The target is the DUF1700 domain-containing protein from Pediococcus acidilactici.

Target sequence: MHEYIDELKSHLTELTAEEQLDVINFYTEYLADAGIETYAAAVDKLGTPVQLARKVLADYSIKASQTMDDTCAQT

Starting nanobody, numbered sequentially along the chain: QVQLQESGGGLVQAGGSLRLSCAASGSMLFLISEGWYRQAPGKQRELLASIDKDGSTNYADSVKDRFTISRDNAKNTVYLQINSLKPEDTAVYYCNSVYSLLPDVELTYWGQGTQVTVSS

Backbone model:
């Protein structure tokens, strides 16, 4: 299980350490809640670590842009 | 990871008002909606109001003219203004938040609830 999460983290190097931790914590919690305990089951549900990382980075880039605007004008 | 804490409940006379708060801690990454529910003894939990990440709101027909949901992004807090309270509104009120990690992959977080008691 943590092999999947460790591999995912390795593809998130564009994010800060804090951002990586946020992403990893959410997916770790999801896998635990869903009872997914194997690398293969995680791939079946979430895709490969590379595929998942790509989706996360695309979504995070949109959210980071909105957050940066909020930080400059508002929280 | 995410924790929700409701507050603002209590005892109130019929016709009165309360403002419930739902303070969130943790990351807001992937948040897509927040909602307020209530559950009276012996009844099913019912949705009262929800607010999505874009600020769009939805209300149950039974409460839409009396209840108002709002969100303060600076405080990571969602509010439910409950007006013209009736004894039938007596219940435990819960907030929740829904996070979408992927279209088919969601996490839901619930608060512990706050009691609202409306006396006649």
């Amino acid at each position: 299980m943590h092999e999947y999460i460790d591999e995912l983290k390795s593809h998130l190097t564009e994010l800060t350490a804090e951002e990586q931790l946020d992403v990893i914590n959410f997916y770790t919690e999801y896998l635990a809640d869903a009872g997914i305990e194997t690398y293969a089951a995680a791939v079946d549900k979430l895709g490969t670590p590379v595929q998942l990382a790509r989706k996360v980075l695309a979504d995070y880039s949109i959210k980071a842009s909105q957050t940066m605007d909020d930080t400059c004008a508002q929280t | 990871q995410v924790q929700l804490q409701e507050s603002g409940g209590g005892l109130v006379q019929a016709g009165g008002s309360l403002r419930l708060s739902c303070a969130a801690s943790g990351s807001m990454l992937f948040l897509i909606s927040e909602g307020w529910y209530r559950q009276a003894p012996g009844k099913q939990r019912e949705l009262l109001a929800s607010i999505d990440k874009d600020g769009s709101t939805n209300y149950a027909d039974s409460v839409k003219d009396r209840f108002t949901i709002s969100r303060d992004n600076a405080k990571n807090t969602v509010y439910l203004q409950i007006n013209s309270l009736k004894p039938e509104d007596t219940a435990v009120y819960y907030c929740n938040s829904v996070y979408s990690l992927l279209p088919d992959v969601e996490l839901t977080y619930w608060g512990q609830g706050t009691q609202v008691t409306v006396s006649s």

Every structure and every effect on binding described here was computed, not measured.

## Trial 1: M28R + L102A

M28R + L102A was predicted to boost binding greatly. In the binder's CDR3, L102 had lain against target L46, L52 and K55, whereas the smaller alanine touched only L46. Position 28, in CDR1, made no lasting contact before or after. The pose shifted: binder L29 gained target D22, V23 and F26, while binder S27 lost its hydrogen bond to D22 and binder V2 left F26. Trimming the leucine may have let the loops settle differently, though neither change was tested alone. This design became the template, the base for further changes.

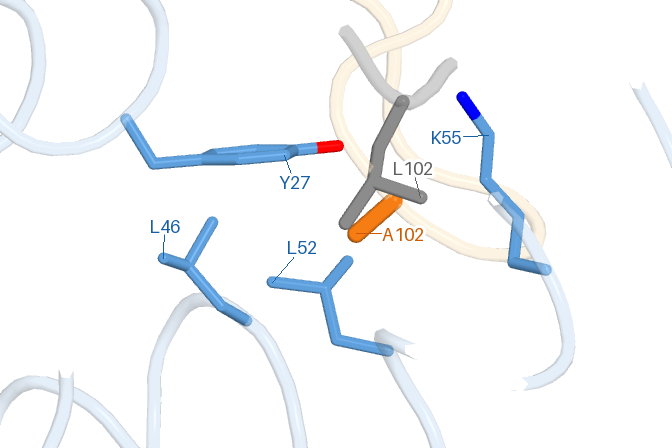
L102A with target Y27, L46, L52 and K55, showing the old side chain in gray, the new one in orange and target residues in blue. Dashes in these pictures mark polar contacts in a single prediction; only those that persist from model to model count as bonds in the text.

## Trial 2: L101Q + V105S

With L101Q + V105S, predicted binding was sharply reduced. Binder L101 had nestled among target Y27, Y30 and L46, with a backbone hydrogen bond to Y27, while binder V105 only grazed target K45. The variant had no reliable pose. A polar glutamine was plausibly a poor match for that aromatic and aliphatic patch.

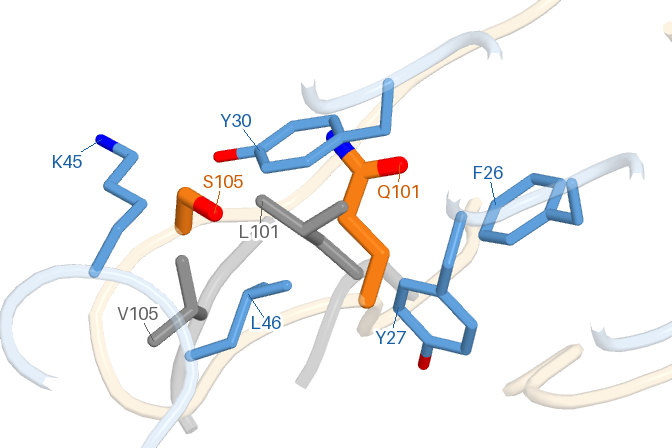
L101Q + V105S with target F26, Y27, Y30, K45 and L46.

## Trial 3: S100T + T108S

The calculation disfavored S100T + T108S. Binder S100 had hydrogen-bonded to target K55 through both backbone and side chain. Threonine kept the backbone bond, but its side chain merely rested against the lysine. Since binder position 108 made no sustained contact in either form, the lost hydrogen bond was the likelier cause.

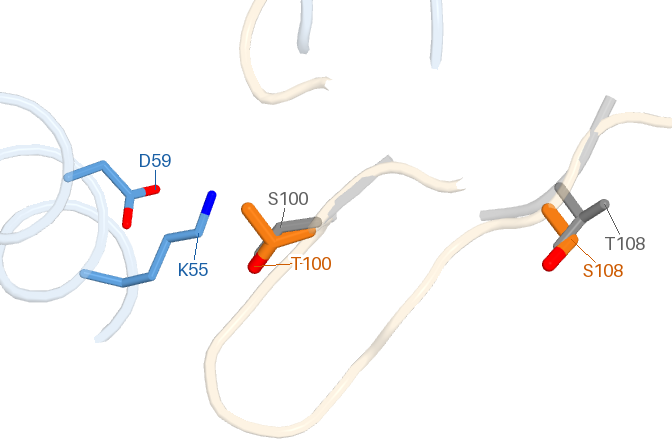
S100T + T108S with target K55 and D59.

## Trial 4: L31V + L101G

L31V + L101G was predicted to weaken binding severely. No dependable pose emerged. Binder L31 had no regular contact with the target, but glycine at 101 removed the entire side chain that had met target Y27, Y30 and L46. It probably left that hydrophobic patch unfilled and made CDR3 more flexible as well.

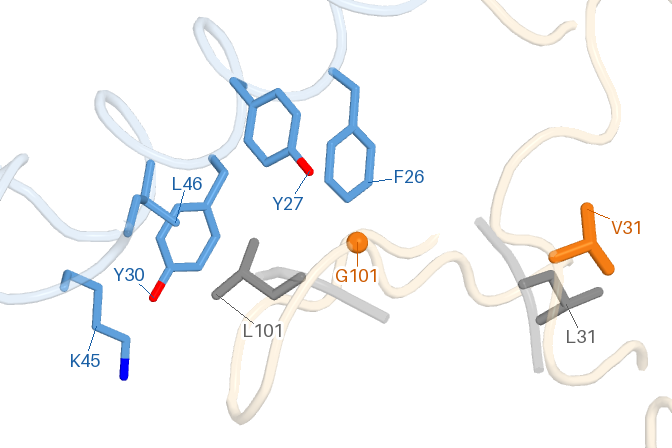
L101G + L31V with target F26, Y27, Y30, K45 and L46.

## Trial 5: L29I + P103G + Y109F

Predicted binding was essentially unchanged by L29I + P103G + Y109F. The binder nevertheless adopted a different pose. Its residue 29 left target D22, V23 and F26, kept Y60 and reached K63 and A64. Binder P103 had leaned on target K55, whereas glycine only brushed L46 and L52. Binder F109 met target F26, where the tyrosine had made no stable contact. Gains and losses may have cancelled out, and the template was kept.

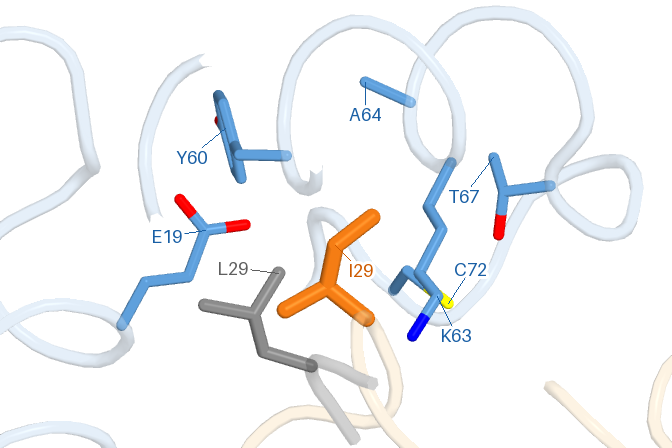
L29I, with the old binder laid onto the new pose, near target Y60, K63, A64 and T67.

## Trial 6: L29I + Y99R + V105A

L29I + Y99R + V105A was predicted to strengthen binding. This time binder I29 retained the leucine's partners, target D22, V23, F26 and Y60. Binder R99 lay against target F26, which the tyrosine had only skimmed, and A105 gave up the valine's faint contact with target K45. Binder L101 and L107 also gained contact with F26.

Arginine's long chain and flat, charged tip can both sit well against an aromatic ring. Fuller coverage of F26 was a reasonable explanation, although no single change could be credited. All three were carried into the new template.

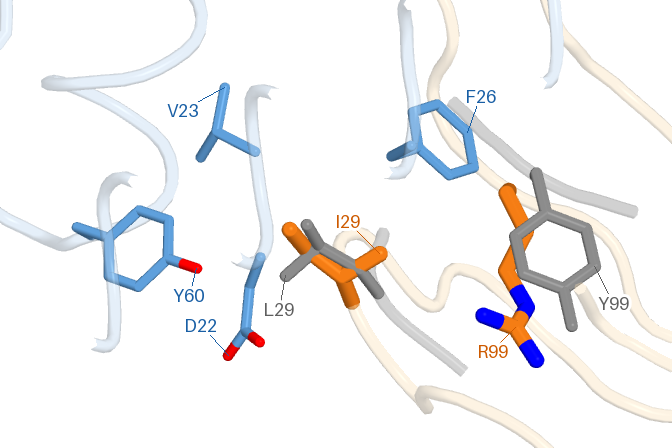
L29I + Y99R with target D22, V23, F26 and Y60.

## Trial 7: R99I + L101W

R99I + L101W was strongly disfavored by the calculation. Binder R99 and L101 had both touched target F26, with the leucine also meeting Y27, Y30 and L46. The variant could not be placed with confidence. Tryptophan may have been too bulky for the leucine's site, and isoleucine may have lacked the arginine's reach.

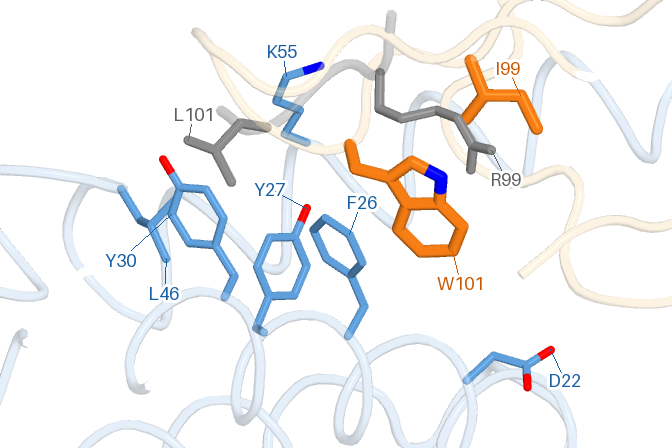
L101W + R99I with target F26, Y27, Y30 and L46.

## Trial 8: F30M + L101V + A102N

Predicted binding fell steeply with F30M + L101V + A102N. Binder F30 had spanned target F26, Y27, V56 and D59. In a shifted pose, methionine lay against K55 and D59 instead, with a backbone hydrogen bond to D59. The shorter valine at 101 kept only target Y30, and binder N102 traded contact with target L46 for a hydrogen bond to the K45 backbone.

Binder I29 also lost target D22, and binder S100 lost its backbone bond to target K55. The new polar bonds apparently did not make up for so much lost packing.

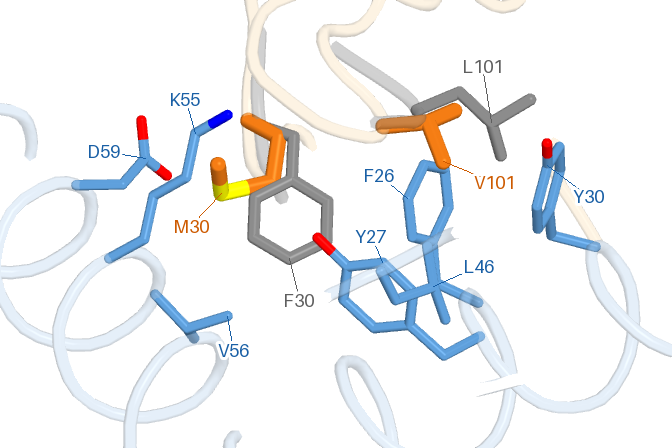
F30M + L101V, with the old binder laid onto the new pose, among target F26, Y27, Y30, L46, K55 and D59.

## Trial 9: S100Y + L101M + Y109F

S100Y + L101M + Y109F was predicted to diminish binding greatly. The calculation found no convincing pose. Tyrosine put a large ring where binder S100 had bonded to target K55, and methionine replaced the branched leucine with a floppier chain beside the target's aromatic residues. Either could have spoiled the fit. Binder Y109, which had hardly reached target F26, was a less likely source of the loss.

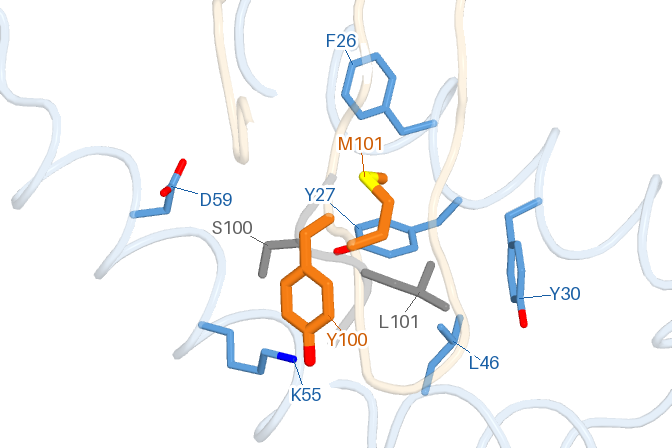
L101M + S100Y with target F26, Y27, Y30, L46 and K55.

## Trial 10: I29A + L101I + P103I

After I29A + L101I + P103I, predicted binding was much reduced. Binder I29 had covered target D22, V23, F26 and Y60, but alanine just grazed Y60. Binder I101 preserved most of the leucine's contacts, including the backbone bond to target Y27, yet no longer packed against that residue. Binder I103 touched target K55 more lightly than proline had.

Hydrogen bonds from binder Q1 to target E29 and from the S100 side chain to target K55 also disappeared. Together, these losses suggested a looser fit across both loops.

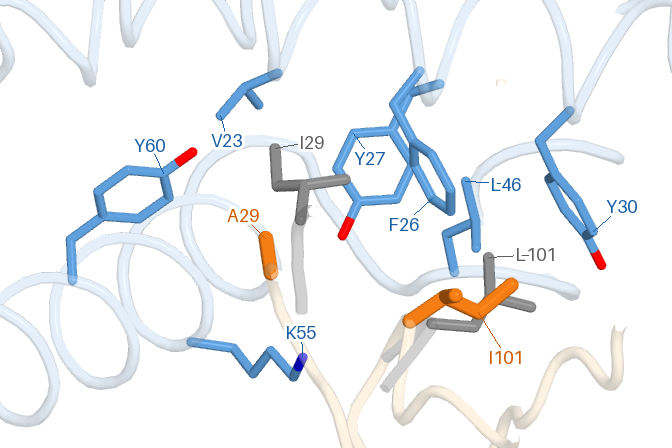
L101I + I29A with target V23, F26, Y27, Y30, L46 and Y60.

## Trial 11: I29L + F30L + A102L

The calculation heavily disfavored I29L + F30L + A102L. The pose shifted, leaving binder L29 against only target V56, and binder L30 against K55 and D59, away from the aromatic rings. Binder L102 met target Y30 instead of L46, while binder L101 lost both and S100 lost its side-chain bond to target K55.

Binder R28 gained a backbone hydrogen bond to target K63, and binder P103 reached target K45 and L46, evidently without compensating. Leucine at 29 had served in earlier templates, so the lost ring at 30 and the restored bulk at 102 were the stronger suspects.

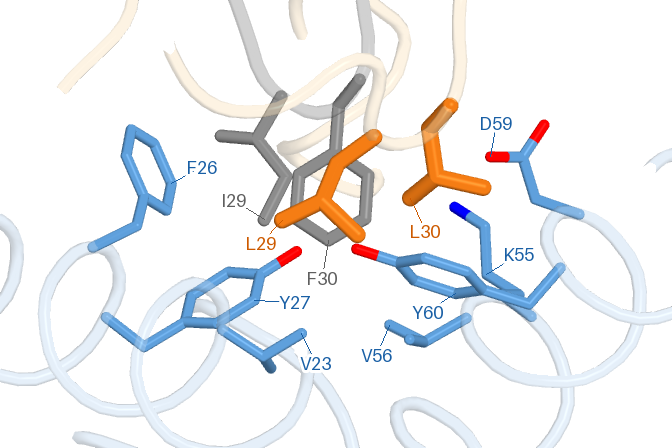
F30L + I29L with target V23, F26, Y27, K55, V56, D59 and Y60.

## Trial 12: F30H + L101M

F30H + L101M was predicted to weaken binding substantially. No trustworthy pose was obtained. Binder F30 and L101 had shared target F26 and Y27, so both changes disturbed the same surface. Histidine kept a ring, but a smaller and more polar one that probably suited this hydrophobic site less well.

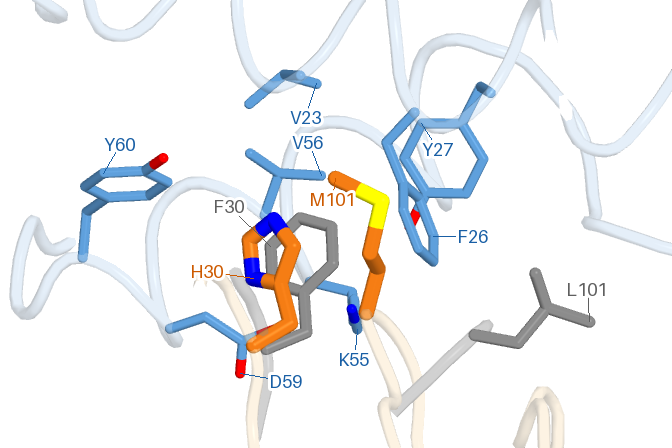
L101M + F30H, with the variant laid onto the earlier design's pose, near target F26, Y27, V56 and D59.

## Trial 13: F30T + S100D

Predicted binding dropped sharply with F30T + S100D. Binder T30 held on to target F26 but lost Y27, V56 and D59. Binder D100 kept the backbone bond to target K55 without reproducing the serine's side-chain bond. Although an aspartate beside a lysine might look attractive, it also sat close to target D59, where like charges would be expected to repel. Elsewhere, binder Q1 gained target D33 and binder L107 lost target F26.

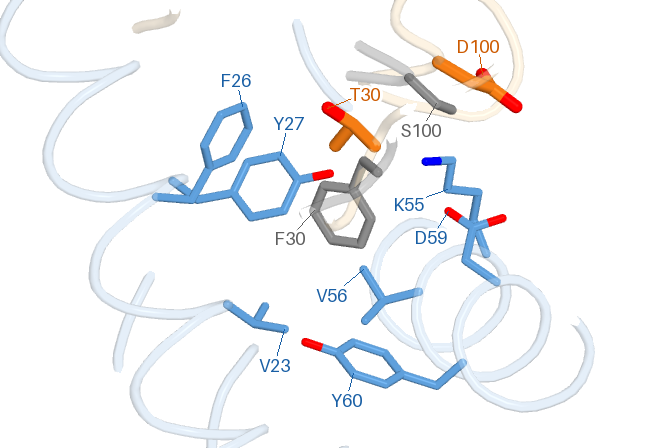
F30T + S100D with target F26, Y27, K55, V56 and D59.

## Trial 14: F30L + A102G + P103E

F30L + A102G + P103E was predicted to diminish binding. In a shifted pose, binder L30 touched target F26 and Y60 but lacked the phenylalanine's other partners. Binder G102 exchanged contact with target L46 for a backbone hydrogen bond to D59, and binder E103 left target K55 and only skimmed D59. Binder I29 slid from target D22, V23 and F26 to K63, A64 and T67, a site that apparently did not repay what was lost.

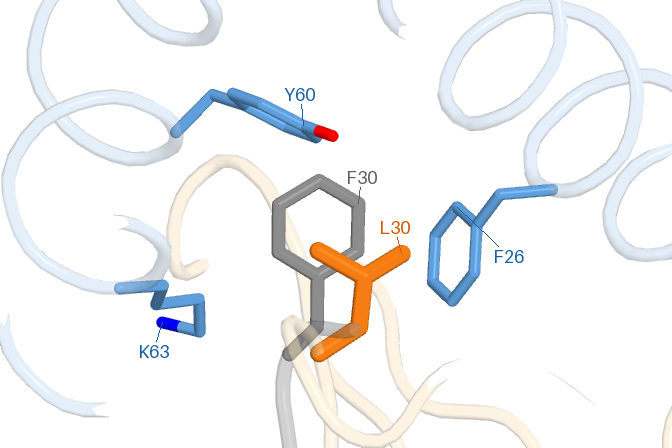
F30L, with the old binder laid onto the new pose, near target F26, Y60 and K63.

## Trial 15: F30Y + L101Q

With F30Y + L101Q, predicted binding was greatly reduced. The pose could not be reliably modelled. Both changes added polar groups to binder side chains that had lain against target F26 and Y27, where burying them may have been costly. Glutamine at 101 had already accompanied a large loss in trial 2, so this result said little about the tyrosine itself.

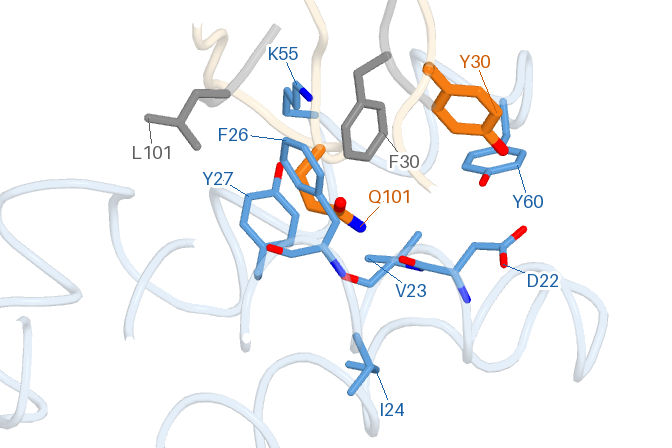
L101Q + F30Y, with the variant laid onto the earlier design's pose, near target F26, Y27, K55 and Y60.

## Trial 16: A102W + P103I

A102W + P103I was predicted to weaken binding by a wide margin. Binder A102 had sat against target L46 and P103 against target K55, but the variant yielded no credible pose. Tryptophan probably crowded a site where alanine fitted, and removing the proline may have altered the shape of the loop.

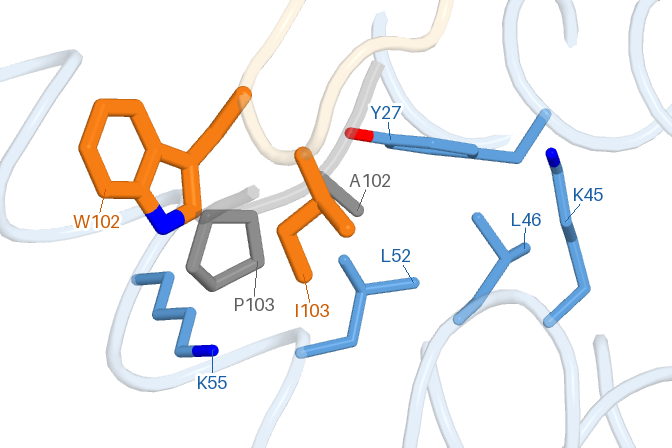
A102W + P103I with target Y27, K45, L46, L52 and K55.

## The final design

The best design overall came from trial 6. It carried M28R + L29I + Y99R + L102A + V105A, had a confidently modelled interface and was predicted to bind far better than the starting nanobody.

Final sequence: QVQLQESGGGLVQAGGSLRLSCAASGSRIFLISEGWYRQAPGKQRELLASIDKDGSTNYADSVKDRFTISRDNAKNTVYLQINSLKPEDTAVYYCNSVRSLAPDAELTYWGQGTQVTVSS

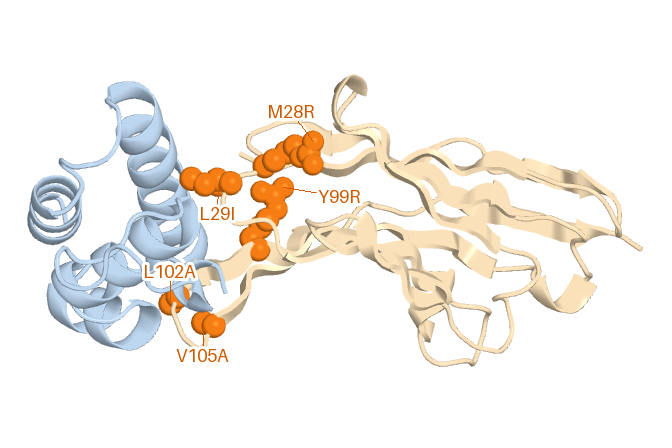
The whole final complex, with the target in pale blue, the binder in pale orange and side chains that differ from the start as orange spheres.

## What this target wants

The predictions favor hydrophobic coverage of the target's helical surface around F26, Y27, Y30 and L46. Binder F30 and L101 were central, with a nonpolar ring at 30 and a leucine at 101 whose backbone bonded to target Y27. Every variant that replaced either fared worse, although each also carried other changes. Around them, the predictions favor isoleucine or leucine at binder position 29, bridging target V23 and Y60, with binder R99 and L107 helping to cover target F26.

Near target L46 and K55, the predictions favor compact binder residues: serine at 100 for its hydrogen bonds to K55, and alanine at 102. Proline at 103 fitted there too, though one variant lost it without a net predicted cost. Binder R28 and A105 made no lasting contacts, and their own contributions remained unclear.

The calculations argue against polar or differently shaped side chains at binder positions 30 and 101, shrinking 29 to alanine, bulk at 100 or 102, and negative charge close to target D59. They also argue against giving up packing on the target's aromatic residues in exchange for new hydrogen bonds at the edge of the site.